A binder for this site on small ribosomal subunit protein eS24, from unclassified Candidatus Bathyarchaeota, faced a problem of mixed chemistry. Leucines and isoleucines lay among charged side chains and asparagines, on a surface built from loops, strands and a helix. Covering nonpolar groups is generally favorable, but it also strips water from their polar neighbors, which then need new partners.

The target sequence was: MKIEVIDKNYNKLLRRNEIRFRVIHNDTGGTPSRRRVREELARVLKEDVKNVFLIKLITKTGANLSIGTANIYENLNIAKEIEPDYIIARNLEEKKEEES

The starting design was a minibinder of 86 residues: GYSAEDKRVLELLDEVEALADSKQEEIIVKLNEAHIVALEYREAGKSIDKKINKRLLRIVKKHYKLATPKYAPYFKIFLRMAKKLA

Predicted structure:
């Protein structure tokens, strides 16, 4: 898969970067997992994956392109308080899959 | 006596009260820093003094009431956080 960052906006009020990106997934044979997208996005942005919170990932018609958004925090403690519980849990669910 | 973290939060709250109420972005930045200090201290198994946390909650409540629609969501987040600390 290939990640292309569309926008990177620093929100100084919440001390986070707000990212809009696309995923080109011709090589993967389908939509990549949220975990793989999150990891690859962190690699492309040179960020620690634990600070990256994937918010949206929507596959476009034709299944070769997805559009997504993510928030990247300077401080993980603040991220856990700002993000809705379902977003925090969704990112932890990807971690649970790694354990098994 | 007050810890270094207590003193840092007090300093930030003093700075917020010195700002005009219309300076909502600057107020948000300082309140966010105050919450970060308090949350990190709690992660270390300690807590900001109760009087200081109550002052933080009062300031956040004030600014939530005064917030324009653009900034109201930020103060709502801080209100939730300040209630947990108080």
């Amino acid at each position: 898969m290939k990640i292309e960052v569309i926008d990177k906006n620093y929100n100084k009020l919440l001390r986070r970067n707000e990212i809009r990106f696309r995923v080109i997934h011709n090589d993967t044979g389908g939509t990549p997992s949220r975990r793989r997208v999150r990891e690859e996005l962190a690699r492309v942005l040179k960020e620690d994956v634990k600070n990256v919170f994937l918010i949206k990932l929507i596959t476009k018609t034709g299944a070769n392109l997805s559009i997504g958004t993510a928030n990247i925090y300077e401080n993980l403690n603040i991220a856990k308080e700002i993000e809705p519980d379902y977003i925090i849990a969704r990112n932890l669910e990807e971690k649970k899959e790694e354990e098994s | 006596g007050y810890s270094a973290e207590d003193k840092r939060v007090l300093e930030l709250l003093d700075e917020v009260e010195a700002l005009a109420d219309s300076k909502q972005e600057e107020i948000i930045v300082k309140l966010n820093e105050a919450h970060i200090v308090a949350l990190e201290y709690r992660e270390a198994g300690k807590s900001i003094d109760k009087k200081i946390n109550k002052r933080l909650l009062r300031i956040v409540k004030k600014h939530y009431k005064l917030a324009t629609p653009k900034y109201a969501p930020y103060f709502k987040i801080f209100l939730r956080m300040a209630k947990k600390l108080a």

All structures here were computed, so every effect on binding should be read as a prediction and not a measurement. Each variant was made by replacing binder residues in the running best, initially the starting design, and was compared with it.

E25D, in binder helix 2, was predicted to be deleterious. Aspartate kept the negative charge on a side chain one carbon shorter. Neither this variant nor the start could be placed reliably on the target, so contacts could not explain the loss.

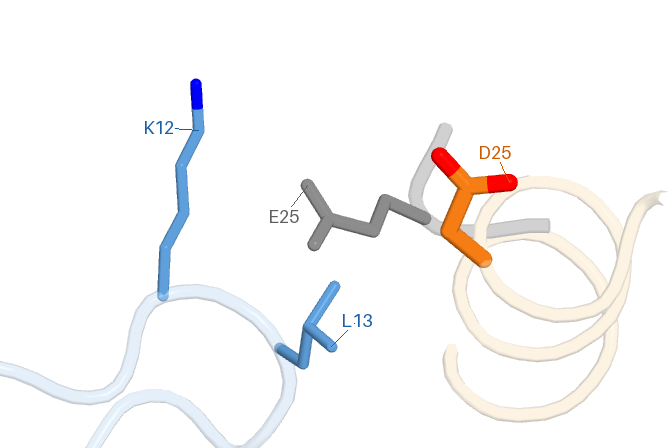
The E25D replacement is shown with the old side chain in gray, the new one in orange, and target Lys12 and Leu13 in blue. In every panel, a dashed line is a polar contact in that particular model; some don't hold up in repeat predictions, and the text doesn't count them.

Predicted affinity decreased when E25T and L39F in helix 2 were combined with R80L in helix 4. The set removed two charges and added nonpolar surface, but the binding mode stayed uncertain and no single replacement could be blamed.

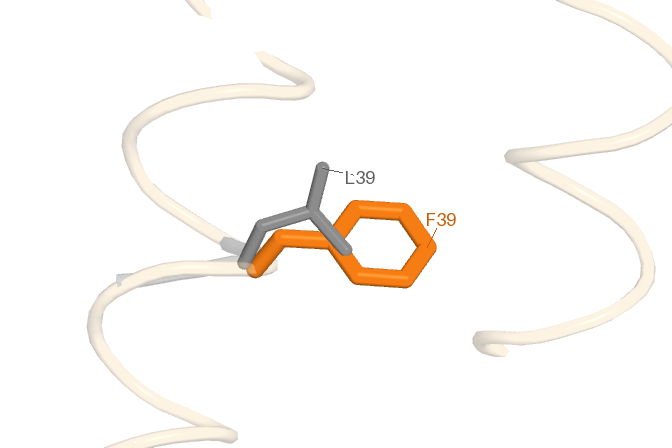
L39F is shown with the old binder laid onto the new pose and no target residue near enough to draw.

R80F alone was expected to reduce affinity. It exchanged a flexible, positively charged side chain for an aromatic ring, with no dependable model of what either touched.

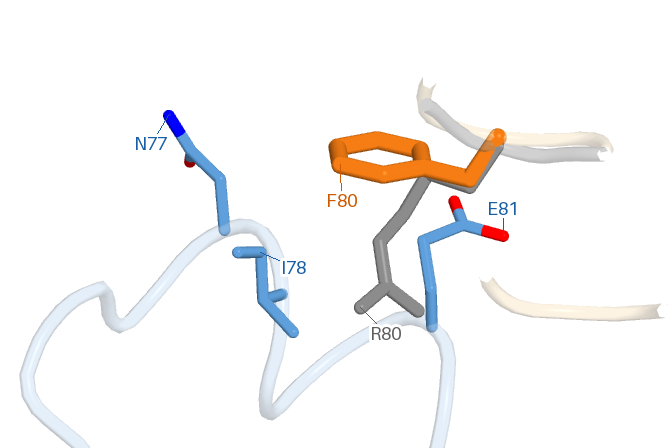
R80F is shown near target Asn77, Ile78 and Glu81, with the old binder laid onto the new pose.

With I28S, predicted affinity decreased. A branched hydrocarbon on helix 2 gave way to a small polar side chain, and the binder's position on the target remained unresolved.

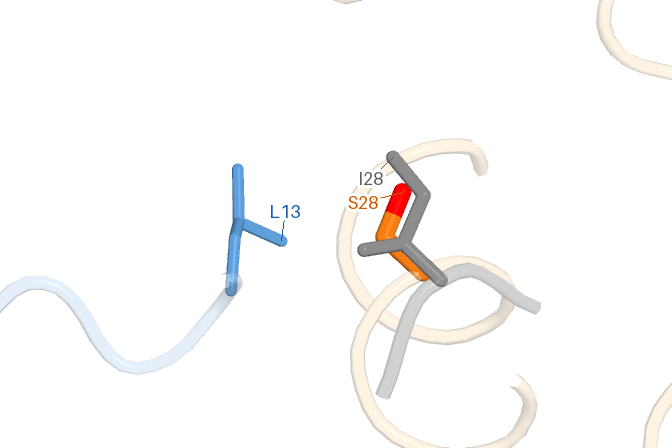
I28S is shown beside target Leu13.

The combination of L39F, Y74F and R80E was predicted to be deleterious. It added a ring to helix 2, while removing a hydroxyl and reversing a charge on helix 4. The modeled complex was too uncertain to suggest a cause.

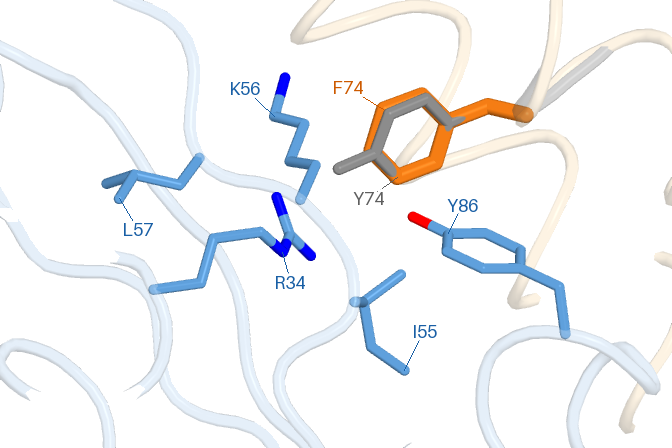
Y74F is shown with target Arg34, Ile55, Lys56, Leu57 and Tyr86, the old binder having been laid onto the new pose.

L39K was expected to reduce affinity. Lysine put a positive charge where the binder had been nonpolar, and no well-defined docking emerged.

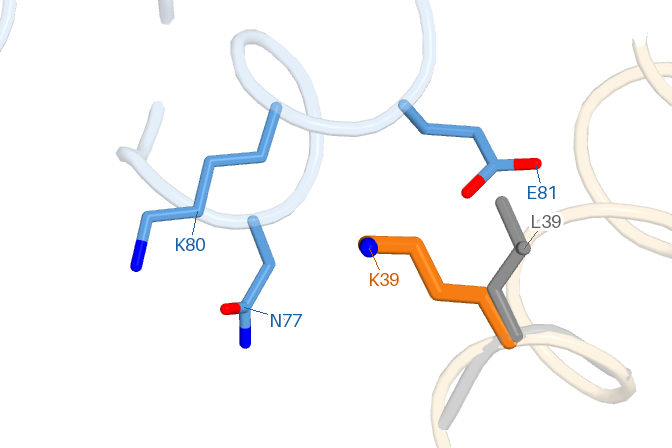
L39K is shown near target Asn77, Lys80 and Glu81, with the old binder superimposed on the new pose.

Reversing a charge on helix 2 with E33R decreased predicted affinity. Such a reversal can turn attraction into repulsion near a basic residue, but without a trustworthy pose this remained conjecture.

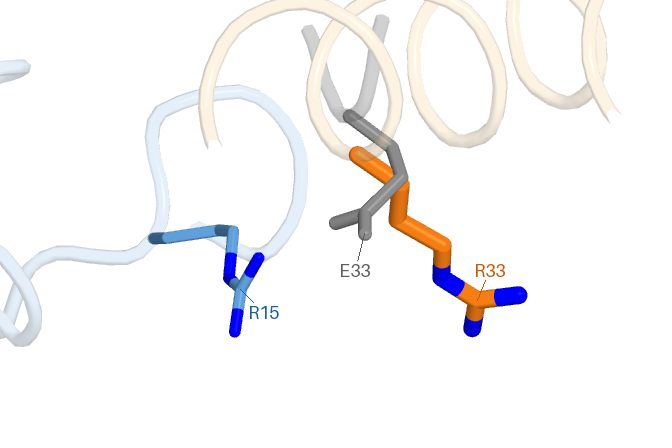
E33R is shown beside target Arg15.

Together, V29F, E40H and Y74T were predicted to be deleterious. Helix 2 gained two rings and lost an acid, while helix 4 lost a ring. No reliable contacts were available to interpret, and the start remained the running best.

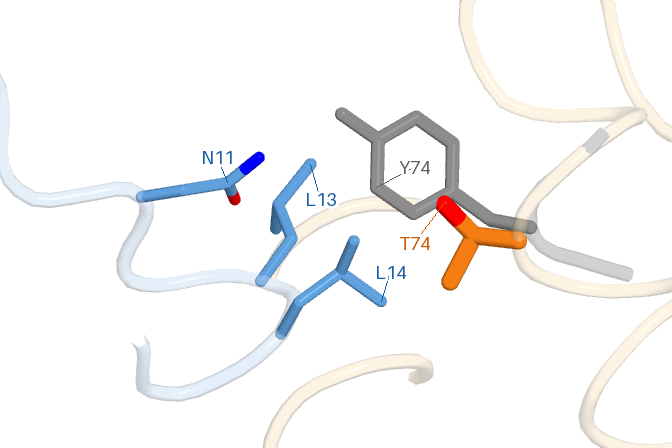
Y74T is shown with target Asn11, Leu13 and Leu14.

With E40D, predicted affinity increased. The binder now took a well-defined pose, in which its Asp40 on helix 2 formed hydrogen bonds to target Asn75 and Asn77. Because the charge was unchanged, the gain probably came from geometry: a shorter, less flexible side chain may have held its carboxylate at a better distance from the two asparagines. E40D was carried forward into the running best.

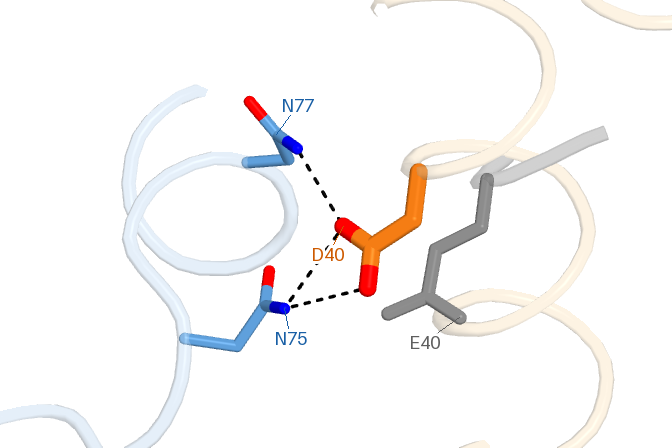
E40D is shown with target Asn75 and Asn77.

I36L, in helix 2, was expected to reduce affinity greatly. Binder Ile36 had rested against target Arg15, Asn75 and Ile78, and with leucine the complex lost its defined arrangement. The two residues are equal in size but branch at different carbons, which suggested that this position depended on shape as well as hydrophobicity.

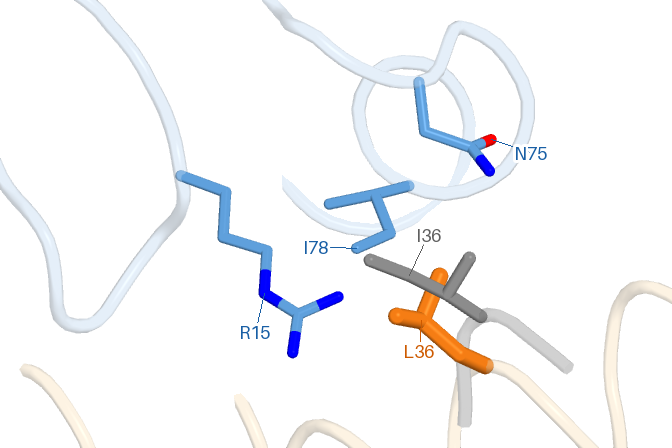
I36L is shown among target Arg15, Asn75 and Ile78.

Predicted affinity decreased with E43L. Binder Glu43 had lain against target Asn77, whereas leucine found no lasting partner. Farther along helix 2, binder Val29 gained contact with target Leu13, but binder Glu25 lost its salt bridge to target Lys12. The new nonpolar contact apparently did not repay these losses, and the effects of one replacement reached well along the helix.

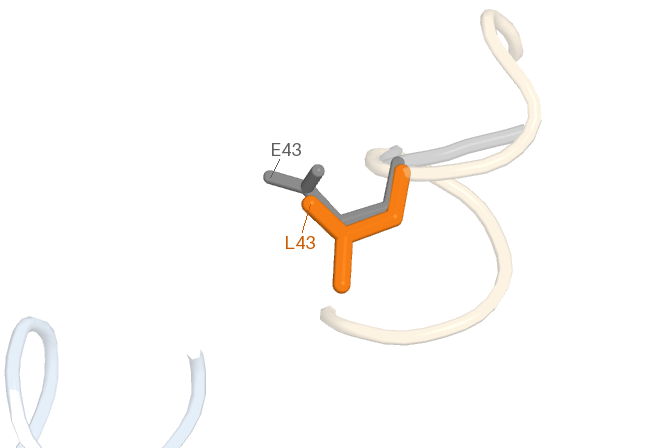
E43L is shown with the old binder laid onto the new pose and no target residue within drawing distance.

A variant carrying E33D, R80M and K84H was predicted to be roughly neutral. In the running best, binder Glu33 formed a salt bridge with target Arg15, while binder Arg80 and Lys84 engaged target Glu81 through a hydrogen bond to its backbone and a salt bridge, respectively. None of the new residues made a persistent contact, but the binder also sat differently, so the tie did not show that those interactions were dispensable in the original pose. The variant was not kept.

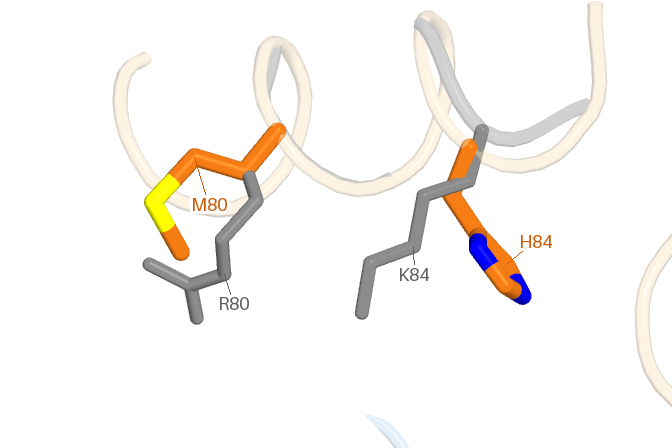
R80M and K84H are shown with the old binder laid onto the new pose and no target residue close enough to appear.

M81Y, in helix 4, was predicted to be strongly deleterious. Binder Met81 had fitted against target Ile78, Glu81 and Ile82, and the tyrosine variant could not be docked with confidence. Methionine can bend to follow an uneven surface, where a broad, rigid ring may have found no room.

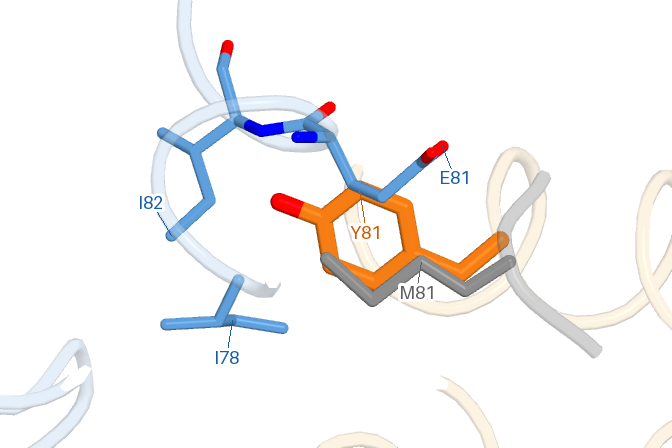
M81Y is shown with target Ile78, Glu81 and Ile82.

Combining E33Y, Y74P and R80H sharply decreased predicted affinity. The original residues had supplied the salt bridge to target Arg15, packing against target Leu13 and Leu14, and the hydrogen bond to the backbone of target Glu81. No reliable pose survived. Proline may also have distorted helix 4, although its share could not be separated.

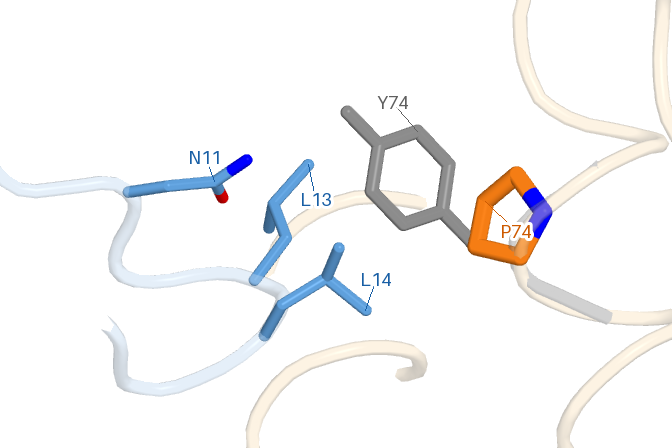
Y74P is shown near target Asn11, Leu13 and Leu14, with the variant laid onto the earlier design's pose.

E33Q by itself was expected to reduce affinity severely. Glutamine is close to glutamate in size but uncharged, so it could not preserve the salt bridge to target Arg15, and the binder's placement became uncertain. This nearly shape-preserving replacement pointed to the charge as an important support for this binding mode.

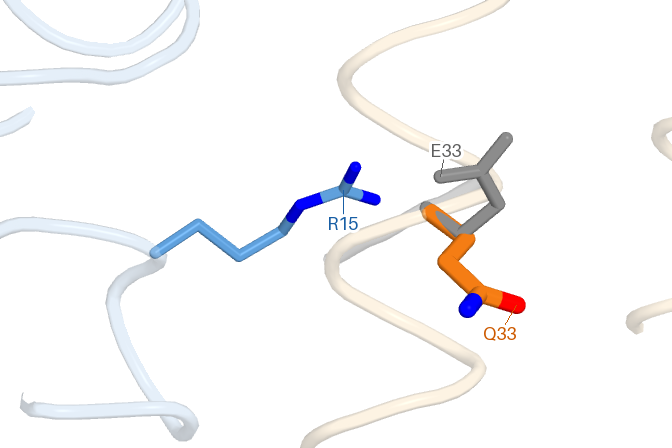
E33Q is shown beside target Arg15, with the variant superimposed on the earlier design's pose.

E33D, E43P and Y74F together produced a large decrease in predicted affinity. They shortened the acid that paired with target Arg15, put a helix-disrupting proline where the binder met target Asn77, and took the hydroxyl from the ring covering target Leu13 and Leu14. Any of these could have contributed to the loss of a defined pose.

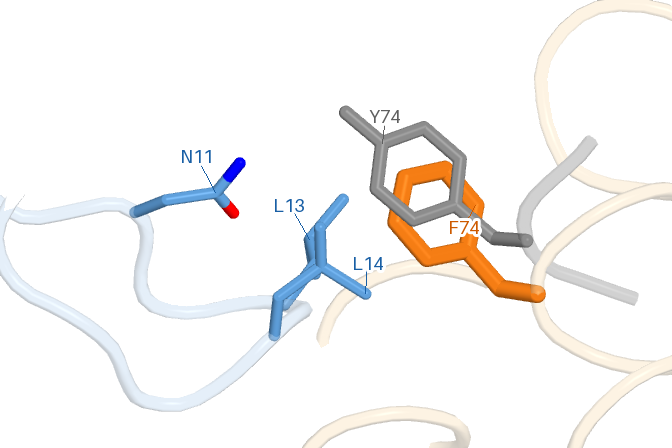
Y74F is shown with target Asn11, Leu13 and Leu14.

The set L39F, D40H and Y74W was predicted to be highly deleterious. Binder Leu39 had contacted target Asn77, Ile78 and Glu81, binder Asp40 the two target asparagines, and binder Tyr74 the two target leucines. With all three enlarged, no dependable complex remained. Losing the aspartate was a plausible cause, given its earlier benefit, but this variant did not isolate it.

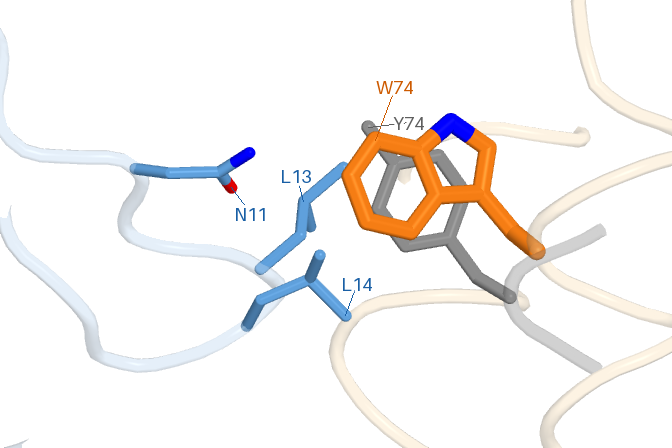
Y74W is shown near target Asn11, Leu13 and Leu14.

F78Y, in helix 4, was expected to enhance affinity greatly. Binder Phe78 had only grazed target Leu13, whereas tyrosine formed a hydrogen bond to that residue's backbone. Binder Asn32 lost its own hydrogen bond to the same backbone. Loops often leave backbone polar groups available, and the added hydroxyl seems to have been the better-placed partner. F78Y joined E40D in the running best.

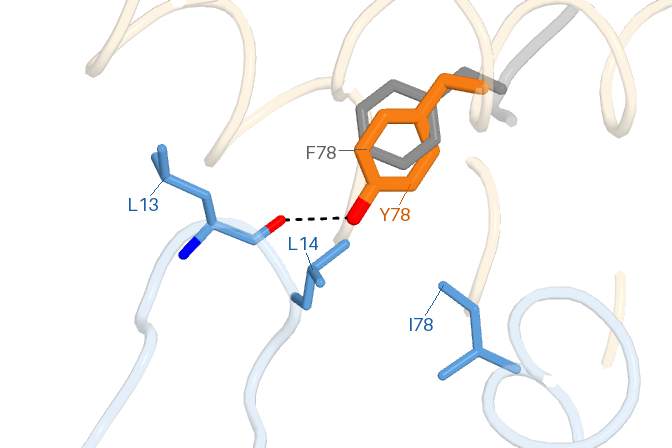
F78Y is shown with target Leu13, Leu14 and Ile78.

Made together in helix 2, I28G, N32I and L39F were predicted to be beneficial. Binder Asn32 had touched and hydrogen-bonded to target Arg15, while isoleucine gave up that bond and packed across target Leu13, Leu14, Arg15 and Ile78. Binder Gly28 retained little of the former contact with target Leu13, and binder Phe39 kept target Glu81 but lost Asn77 and Ile78. Elsewhere, binder Glu25 and Met81 lost contact with target Leu13 and Ile82, respectively. Broader nonpolar packing at position 32 could have offset these losses, but the gain could be credited only to the set. All three were carried forward.

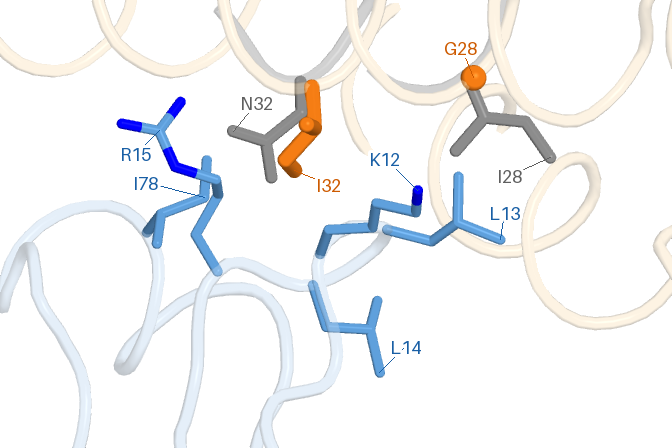
N32I and I28G are shown with target Lys12, Leu13, Leu14, Arg15 and Ile78.

The best design overall thus carried I28G, N32I, L39F, E40D and F78Y. Its predicted affinity was far higher than that of the start, and its interface was modeled with confidence.

Its sequence was: GYSAEDKRVLELLDEVEALADSKQEEIGVKLIEAHIVAFDYREAGKSIDKKINKRLLRIVKKHYKLATPKYAPYFKIYLRMAKKLA

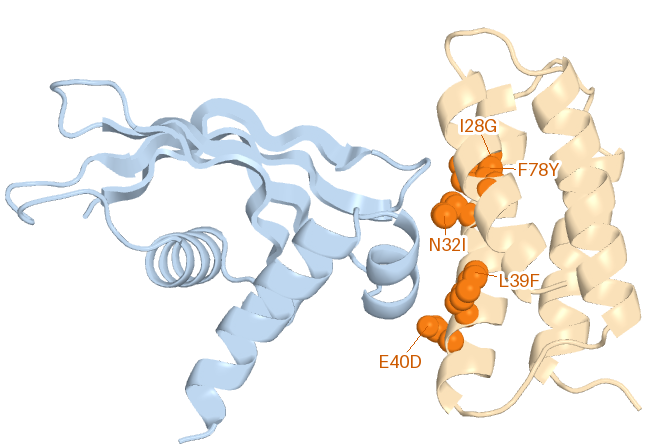
The whole final complex is shown with the target in pale blue, the binder in pale orange, and side chains that differ from the start as orange spheres.

Overall, the predictions favored a closely fitted nonpolar center presented by binder helices 2 and 4. Binder Ile32, Tyr71, Tyr74 and Ile77 between them covered the target loop residues Leu13 and Leu14, while binder Ile32, Ile36 and Met81 met target Ile78. Isoleucine was preferred to leucine at position 36, and flexible methionine to tyrosine at 81. Binder Val29 and Phe39 added packing against target Lys12 and Glu81, respectively.

Around that center, the predictions favored polar groups of the proper reach and charge: tyrosine at binder position 78 for the backbone of target Leu13, aspartate at 40 for target Asn75 and Asn77, glutamate at 33 for target Arg15, and glutamate at 43 against target Asn77. The final model also paired binder Glu25 with target Lys12, binder Tyr74 with target Asn11, and binder Arg80 and Lys84 with target Glu81, though the individual worth of these contacts was less clear. The predictions argued against neutralizing binder Glu33, reshaping Ile36, putting a bulky ring at 81 or a leucine at 43 and, on the weaker evidence of combined replacements, placing proline in either contact helix.